# Side-chain replacements in a nanobody against a tetratricopeptide repeat protein

The target is a tetratricopeptide repeat protein, possibly a single domain of it. Its binding site combines helical surfaces with adjoining loops and presents both nonpolar and acidic side chains.

Target sequence: MRPAFLTAARLLQRGRESAIEGNDQEAVREYNQALQLLRSLPPERTRDVLLAHTHLAYYQTLALDNRGVAQEHLHLGISYARSTRDPLARAIAEECLSGLDIAL

Starting nanobody (VHH) sequence: QVQLVESGGGVVQPGRSLRLSCAASGFTFTIIGEGWYRQAPGKQRELVASIKGSRGVINYADSVKGRFTISRDNSKNTMYLQMNSLKPEDTAVYYCAKRAPSGYFSRFYWGQGTQVTVSS

Structure prediction before any mutation:
Amino acid sequence: MRPAFLTAARLLQRGRESAIEGNDQEAVREYNQALQLLRSLPPERTRDVLLAHTHLAYYQTLALDNRGVAQEHLHLGISYARSTRDPLARAIAEECLSGLDIAL
Amino acid sequence: QVQLVESGGGVVQPGRSLRLSCAASGFTFTIIGEGWYRQAPGKQRELVASIKGSRGVINYADSVKGRFTISRDNSKNTMYLQMNSLKPEDTAVYYCAKRAPSGYFSRFYWGQGTQVTVSS
Repeated sequence: MRPAFLTAARLLQRGRESAIEGNDQEAVREYNQALQLLRSLPPERTRDVLLAHTHLAYYQTLALDNRGVAQEHLHLGISYARSTRDPLARAIAEECLSGLDIAL
Repeated sequence: QVQLVESGGGVVQPGRSLRLSCAASGFTFTIIGEGWYRQAPGKQRELVASIKGSRGVINYADSVKGRFTISRDNSKNTMYLQMNSLKPEDTAVYYCAKRAPSGYFSRFYWGQGTQVTVSS
């Protein structure tokens, strides 16, 4: 595994931890760093799986406050989840889609 | 069973006030974000006000700053939106929402909405 993938995975994990604490600005900074790193790498499945997870986490963090930006990340996260067929990314995407229902 | 129920909507004249309530029940887990959103006919749902994190960071849409106030009463498990100086542009269905961690995910919960109509 490339060291860059480990770095991106750790940034994603830190972003998720920040988001759980409600520190959304910190989470977004960590996601952006992960995305910048991943986009600099040649396409391959491991990169695209990490892109799916990072975009979906970005969506989950901003969906309540910045719907326009969050929606862009949802679309990208779904696209990578589908193209890689990663089971966990697809499960997360389905949870995100179910959360868009306006009548709970 | 988790449930969010909005109340306090109605029809009012411009310049008047309304107070919306969001009563939550069935939440046996930590909430890491909550807020009010609105949707006018033909428009997308937009943020009105939110409270996030253990520090309770509050954000408002620019269009409501200085007129609306979000608050919560943890003892009643209820979130509020005080809406002062209402304008016809505030006419919408207002929804409350909560965000909770769910394993590797965040899960979002929405109420069914309450109508606010501001017209003379």

All structures and binding outcomes here are computed predictions, not experimental measurements. Numbering is sequential along each chain and follows no antibody scheme. Residues belong to the binder unless assigned to the target, and each trial modifies the parent, the best design so far.

## CDR2 and CDR3 across the site

Trial 1 combines p.Gly53Asp/p.Phe105Leu, and the predicted call is worse binding. In the parent, CDR2 Gly53 grazes target Glu21 and Gly22, while CDR3 Phe105 rests on target Ile92 and Glu95. The variant has no reliable pose, so repulsion between the new aspartate and the target's glutamate is only a possibility.

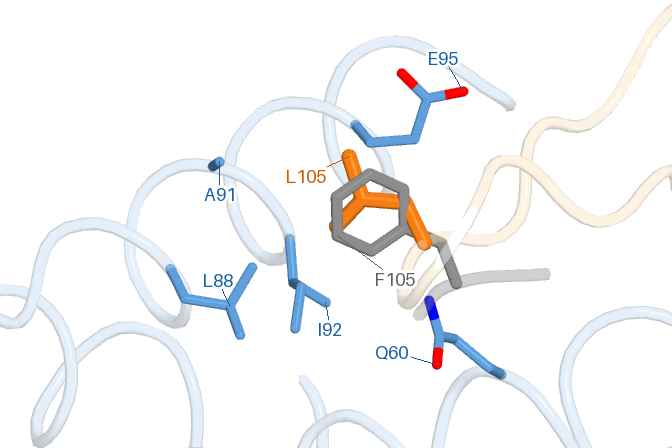
The p.Phe105Leu replacement, with the old side chain gray, the new one orange, and target residues including Ile92 and Glu95 blue. Each close-up shows one of several predicted models, with close polar atoms joined by dashes; the text follows the consensus of the predictions, so the two can differ.

For trial 2, p.Arg99Gln/p.Tyr104Val, the prediction in short is better binding. In CDR3, Arg99 forms a salt bridge with target Asp24 and hydrogen bonds to the target backbone at Ala19, Gln60 and Thr61; Gln99 keeps only the bond to target Gln60. Val104 retains the tyrosine's contact with target Leu88 and adds target Ile92.

Some contacts lapse elsewhere, but Lys52 gains a bond to the backbone of target Thr61, Ser54 pairs backbones with target Ile20, and Val57 meets target Gly22. The smaller side chains may let CDR2 settle closer. Both replacements carry forward.

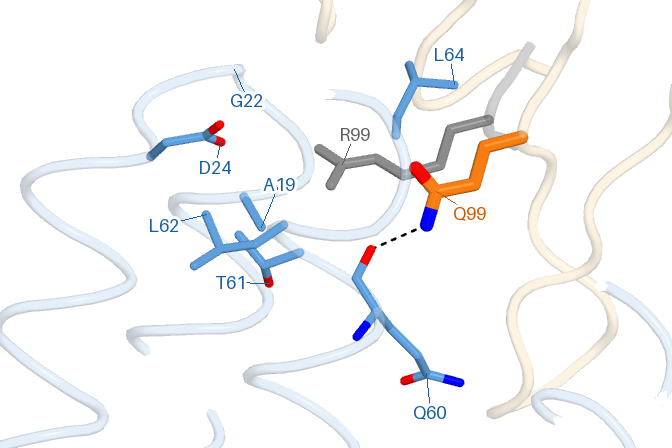
The p.Arg99Gln replacement with target Ala19, Asp24, Gln60 and Thr61.

Against the parent, the trial 3 variant, p.Ser54Pro/p.Arg55Gly/p.Gln99Ser/p.Phe105Leu, loses on predicted affinity. It cannot be placed with confidence. The parent's Ser54 and Arg55 bond backbone to backbone with target Ile20 and Glu21, a pairing that proline, which lacks an amide hydrogen, and flexible glycine could disturb. The smaller Ser99 and Leu105 may also fall short of target Gln60 and the patch around target Ile92.

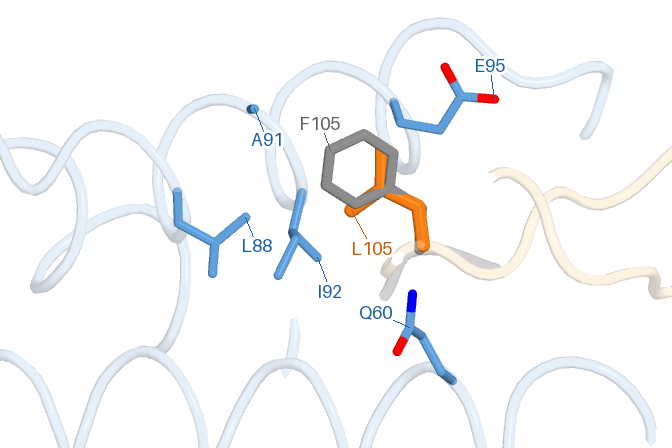
The p.Phe105Leu replacement beside target Leu88, Ala91 and Ile92.

Trial 4 tests p.Ser50Asn/p.Phe105Trp, and the direction of predicted binding is downward. Asn50 in CDR2 preserves the serine's hydrogen bond to target Asp65. Trp105 lies on target Ile92 and Glu95, giving up the phenylalanine's contacts with target Leu88 and Ala91. Tyr37 and Gln99 lose their bonds to the target backbone, suggesting that the added bulk shifts the fit.

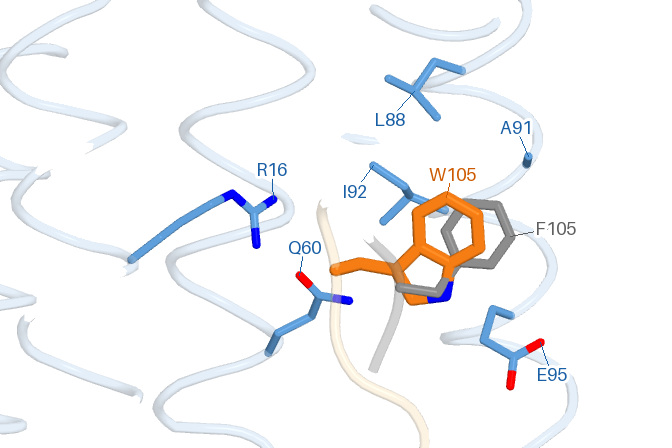
The p.Phe105Trp replacement with target Leu88, Ala91, Ile92 and Glu95.

As for trial 5, p.Ser54Met/p.Phe105Met/p.Phe108Asn, the binder is expected to bind less well. No dependable pose emerges. The parent's Phe108, in CDR3, covers target Ala63 and Leu64, a nonpolar surface that asparagine probably suits poorly, although either methionine could contribute.

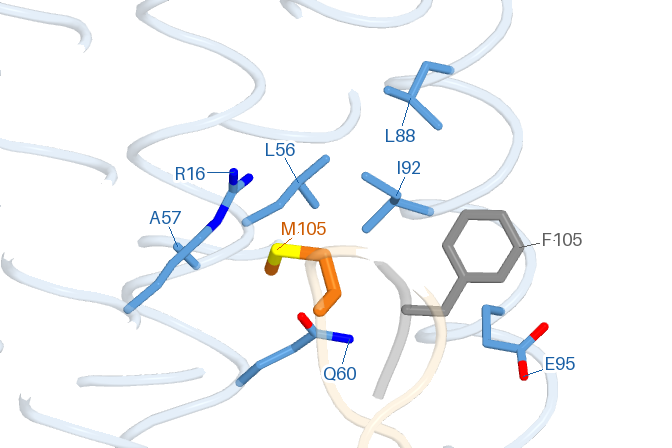
The p.Phe105Met replacement near target Gln60, Leu88 and Ile92.

## CDR3 and the target helices

Trial 6 introduces p.Ser106Asn/p.Arg107Asn/p.Phe108Tyr, and the computed verdict is weaker binding. Asn106 moves against target Gln60, and Tyr108 bonds to that residue's backbone but leaves target Leu64. Asn107 gives up the arginine's salt bridge with target Glu95. The new contacts apparently do not repay the lost charge pairing and nonpolar packing.

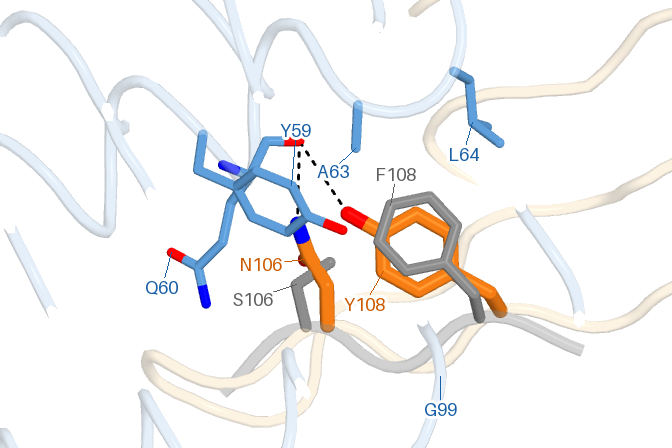
The p.Ser106Asn/p.Phe108Tyr replacements with target Gln60, Ala63 and Leu64.

For trial 7, p.Ile32Leu/p.Val104Pro/p.Phe105Leu, the short answer is far better predicted binding. The pose shifts. Pro104 adds target Ala91 to the valine's contacts with target Leu88 and Ile92. Leu105 leaves target Leu88 and Ala91, lies against target Ile92 and Ile102, and bonds through its backbone to target Gln60. Position 32, in CDR1, remains peripheral.

Ser102 also gains a hydrogen bond to target Glu95, and Phe108 reaches target Leu104. Proline may stiffen the loop in a useful shape while covering the nonpolar patch, but no replacement is isolated. All three carry forward.

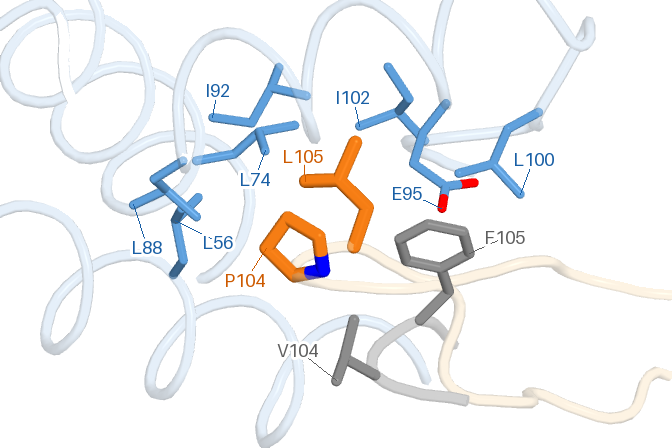
The p.Val104Pro/p.Phe105Leu replacements with target Leu88, Ile92 and Ile102, the old binder overlaid on the new pose.

Compared with this parent, p.Ser102Gly/p.Leu105Phe in trial 8 loses heavily on predicted affinity. Gly102 has no hydroxyl, and the bond to target Glu95 disappears. Phe105 lies on that glutamate, abandoning the leucine's nonpolar contacts and backbone bond. Either change could unsettle the loop.

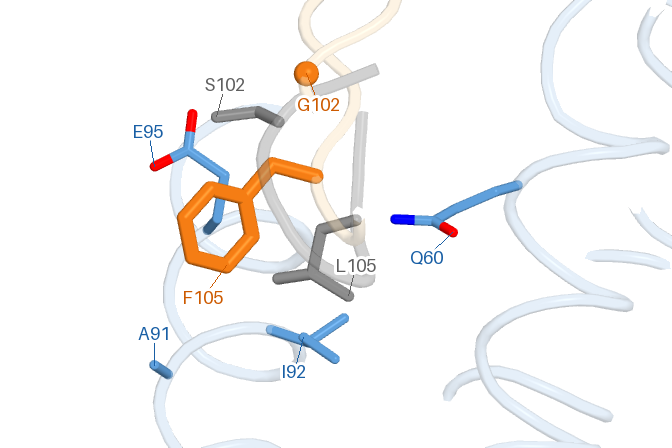
The p.Ser102Gly/p.Leu105Phe replacements with target Gln60, Ile92 and Glu95, the old binder overlaid on the new pose.

Trial 9 applies p.Arg55Gly/p.Gln99Arg/p.Ser102Leu/p.Pro104Ile, and predicted binding moves sharply downward. The replacements remove the side chains behind the parent's salt bridge to target Glu21 and hydrogen bond to target Glu95, along with the proline's constraint. Without a trustworthy pose, the cause stays unresolved.

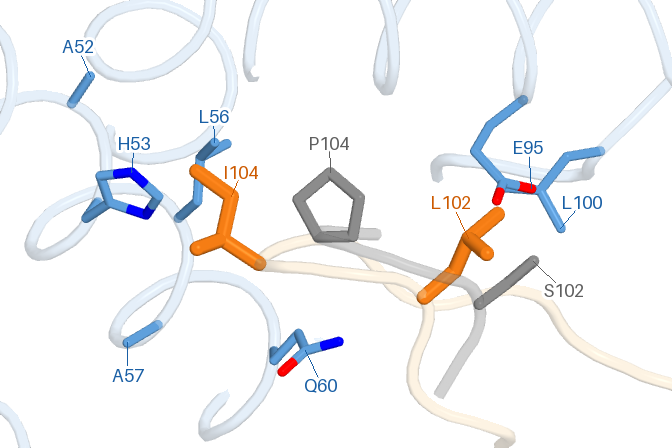
The p.Ser102Leu/p.Pro104Ile replacements overlaid on the parent's pose, with target Leu56, Gln60 and Glu95.

With p.Gln99Leu/p.Ser102Gly/p.Pro104Ser/p.Leu105Phe in trial 10, the binder ends up with much weaker modelled binding. Leu99 loses the bond to the backbone of target Gln60, and Gly102 loses the bond to target Glu95. Polar Ser104 only skims target Leu88 and Ile92. Phe105 contacts target Ala91, Ile92 and Glu95, which seems insufficient compensation.

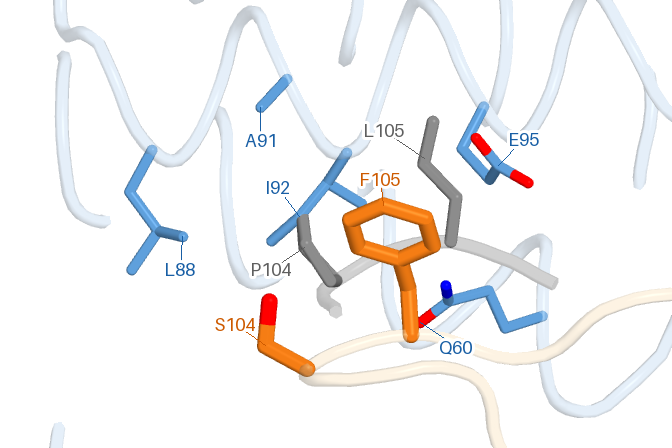
The p.Pro104Ser/p.Leu105Phe replacements with target Leu88, Ala91 and Ile92, the old binder overlaid on the new pose.

## The binder loops and the acidic residues of the site

Trial 11 makes p.Ser54Pro/p.Arg55Glu/p.Ser102Lys/p.Leu105Ile, and the predicted call is far worse binding. Its placement is uncertain. Glu55 puts a negative charge where arginine pairs with target Glu21, and Pro54 may disrupt the adjacent backbone bond. Long Lys102 and beta-branched Ile105 could also disturb CDR3.

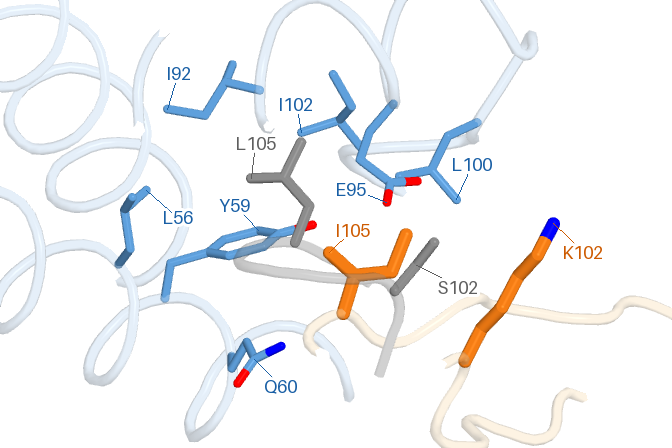
The p.Ser102Lys/p.Leu105Ile replacements overlaid on the parent's pose, with target Gln60, Ile92 and Glu95.

In brief, trial 12, p.Glu34Met/p.Ser102Gly, is predicted to weaken binding greatly. Position 34 in CDR1 only brushes target Leu64 with either side chain. Gly102 loses the bond to target Glu95, while Leu105 loses its backbone bond and Arg55 its salt bridge. Arg107 gains a salt bridge with target Glu95, apparently too little to offset what may be a looser loop.

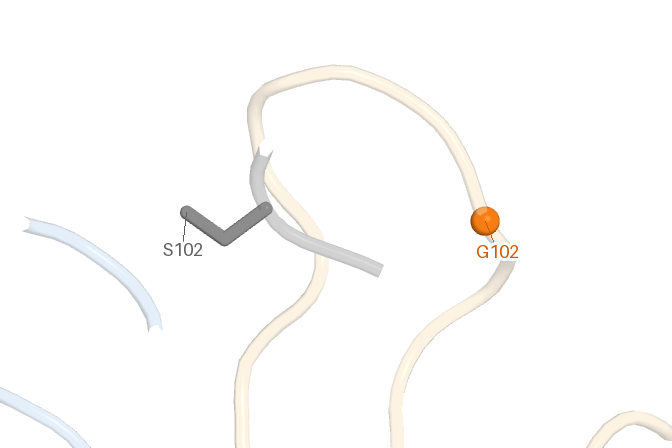
The p.Ser102Gly replacement, the old binder overlaid on the new pose, with no target residue near enough to draw.

Against the parent, p.Val57Thr/p.Gln99Val/p.Ser102Lys in trial 13 falls far behind on computed affinity. Val99 lacks the amide with which glutamine can bond to target Gln60, and Thr57 adds polarity where valine meets target Gly22. Lys102 could in principle pair with target Glu95, but no reliable pose supports this.

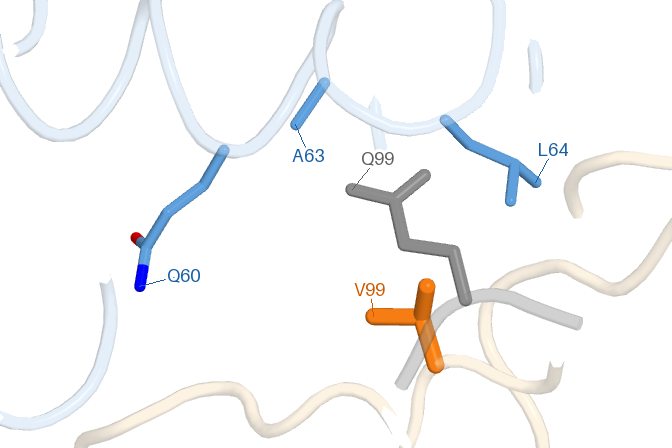
The p.Gln99Val replacement with target Gln60, Ala63 and Leu64.

Trial 14 tests p.Lys52Asn/p.Arg55Lys/p.Ser102Tyr, and the direction of expected binding is steeply downward. The parent's Lys52, in CDR2, bridges target Asp24 and Asp65 and bonds to the backbone of target Thr61. Short, neutral asparagine cannot form those salt bridges. This is a plausible cause, although the pose is unresolved and two other contact residues change.

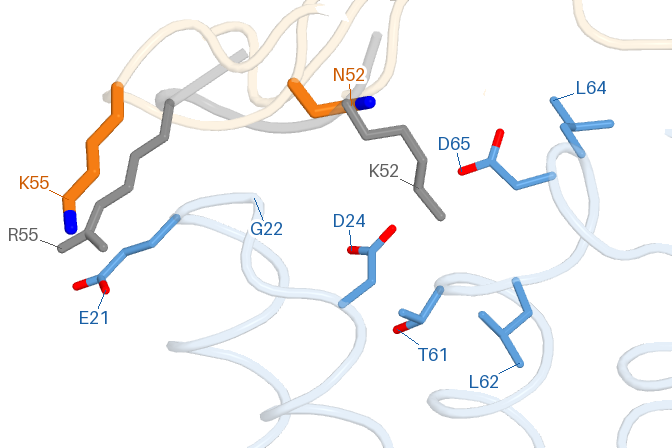
The p.Lys52Asn/p.Arg55Lys replacements with target Glu21, Asp24, Thr61 and Asp65.

As for trial 15, p.Gly56Glu/p.Arg107Leu, the binder is predicted to bind far less well. Position 56 in CDR2 makes no persistent contact before or after. Position 107 moves from target Leu100 to target Glu95, and the hydrogen bonds from Ser102 and Leu105 lapse. Both replacements make the binder more negative, which may suit this acidic site poorly.

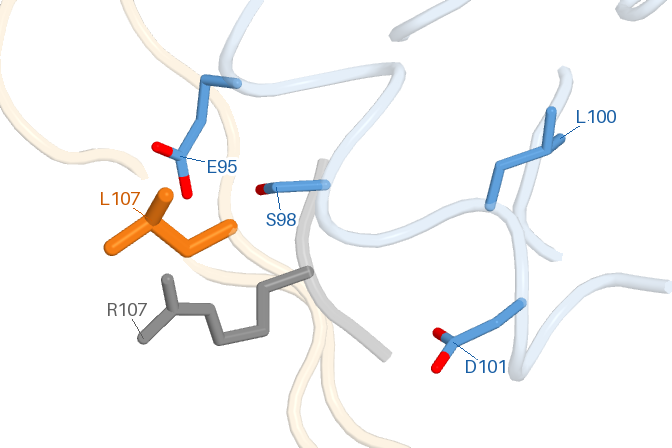
The p.Arg107Leu replacement with target Glu95, Ser98, Leu100 and Asp101.

## The interface rim and the nonpolar patch

Trial 16 combines p.Phe29Gly/p.Glu34Met/p.Pro101Gly/p.Leu105Phe, and the computed verdict is better binding. Phe105 trades the leucine's backbone bond and contact with target Ile102 for a footprint spanning target Leu88, Ala91, Ile92 and Glu95. Positions 29 and 34 in CDR1 and 101 in CDR3 make little or no contact before or after.

Framework Arg45 gains a salt bridge with target Asp101, Ser50 meets target Leu64, and Ser106 bonds to target Gln60, while the Ser102 bond and Arg55 salt bridge disappear. Because p.Leu105Phe also appears in trials 8 and 10, its value probably depends on the surrounding loop, which Gly101 may reshape. All four replacements carry forward.

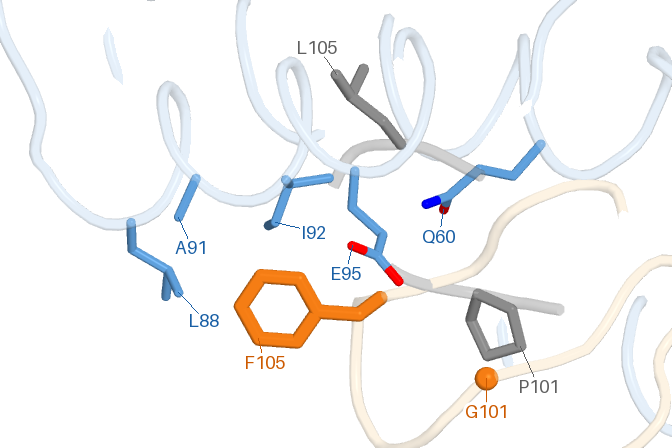
The p.Pro101Gly/p.Leu105Phe replacements with target Leu88, Ala91, Ile92 and Glu95, the old binder overlaid on the new pose.

For trial 17, p.Gly53Leu/p.Arg55Lys/p.Asn59Asp, the prediction in short is much worse binding. Gly53 lies close along target Ala19 to Gly22, where leucine may not fit, and Asp59 could repel nearby target Asp65. Lys55 retains the arginine's charge. No credible pose is available to test these inferences.

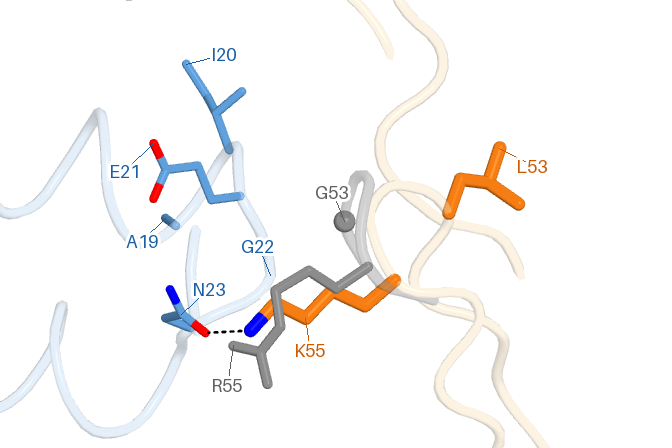
The p.Gly53Leu/p.Arg55Lys replacements beside target Ala19 through Asn23.

The trial 18 variant, p.Ser50Gly/p.Phe105Met, roughly ties the parent on predicted affinity. Gly50 loses the hydrogen bond to target Asp65 and most contact with target Leu64. Met105 keeps target Ala91, Ile92 and Glu95 but not target Leu88, and Lys52 adds packing against target Asp24. A flexible nonpolar side chain thus seems tolerable at 105 in this setting. The parent is retained.

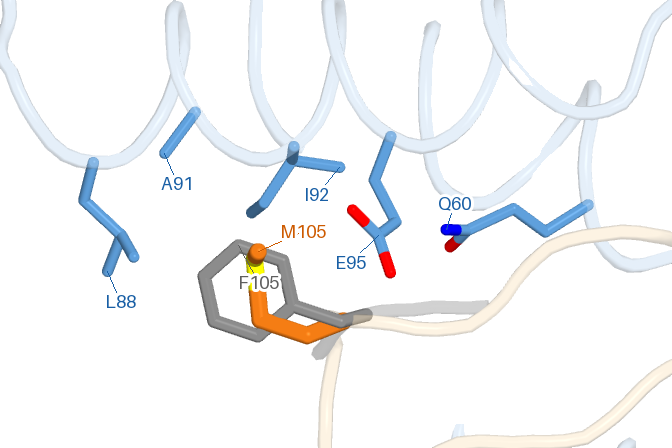
The p.Phe105Met replacement with target Leu88, Ala91, Ile92 and Glu95.

## The assembled interface

The best design comes from trial 16, with a confidently modelled interface and far better predicted binding than the start. Its net changes are p.Phe29Gly/p.Ile32Leu/p.Glu34Met/p.Arg99Gln/p.Pro101Gly/p.Tyr104Pro.

Final sequence: QVQLVESGGGVVQPGRSLRLSCAASGFTGTILGMGWYRQAPGKQRELVASIKGSRGVINYADSVKGRFTISRDNSKNTMYLQMNSLKPEDTAVYYCAKQAGSGPFSRFYWGQGTQVTVSS

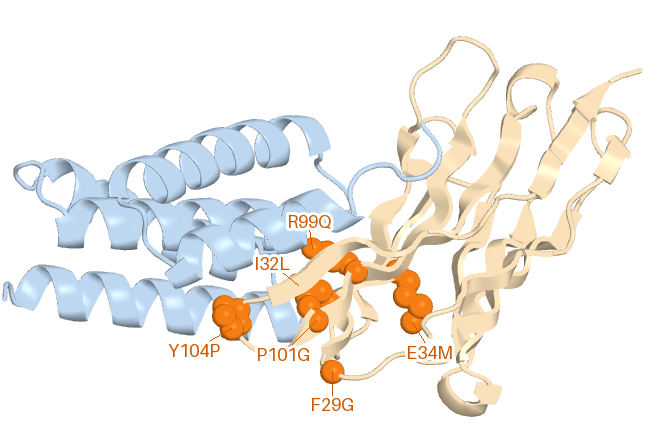
The final complex, with the target pale blue, the binder pale orange and side chains that differ from the start as orange spheres.

The predictions favor a CDR3 that covers target Leu88, Ala91 and Ile92 with compact, nonpolar proline at 104 and a hydrophobic residue at 105: phenylalanine or methionine in the final setting, leucine in an earlier one. Around these, they favor neutral hydrogen bonding from Gln99 and Ser106 to target Gln60, Arg107 against target Glu95 and Ser98, and Phe108 over target Ala63 and Leu64.

In CDR2, the favored designs keep positive Lys52 between target Asp24 and Asp65, and preserve Gly53, Ser54 and Arg55 along target Ile20 and Glu21. Framework Tyr37 and Arg45 add aromatic packing and a salt bridge.

The predictions disfavor added acidic residues in CDR2, larger side chains at 53 or 54, tryptophan at 105, and small polar residues at 104 or 108. Every variant that replaces Ser102 is predicted to bind far worse, although its hydrogen bond is absent from the best design. All these preferences come from combined replacements, so each remains an inference for any single position.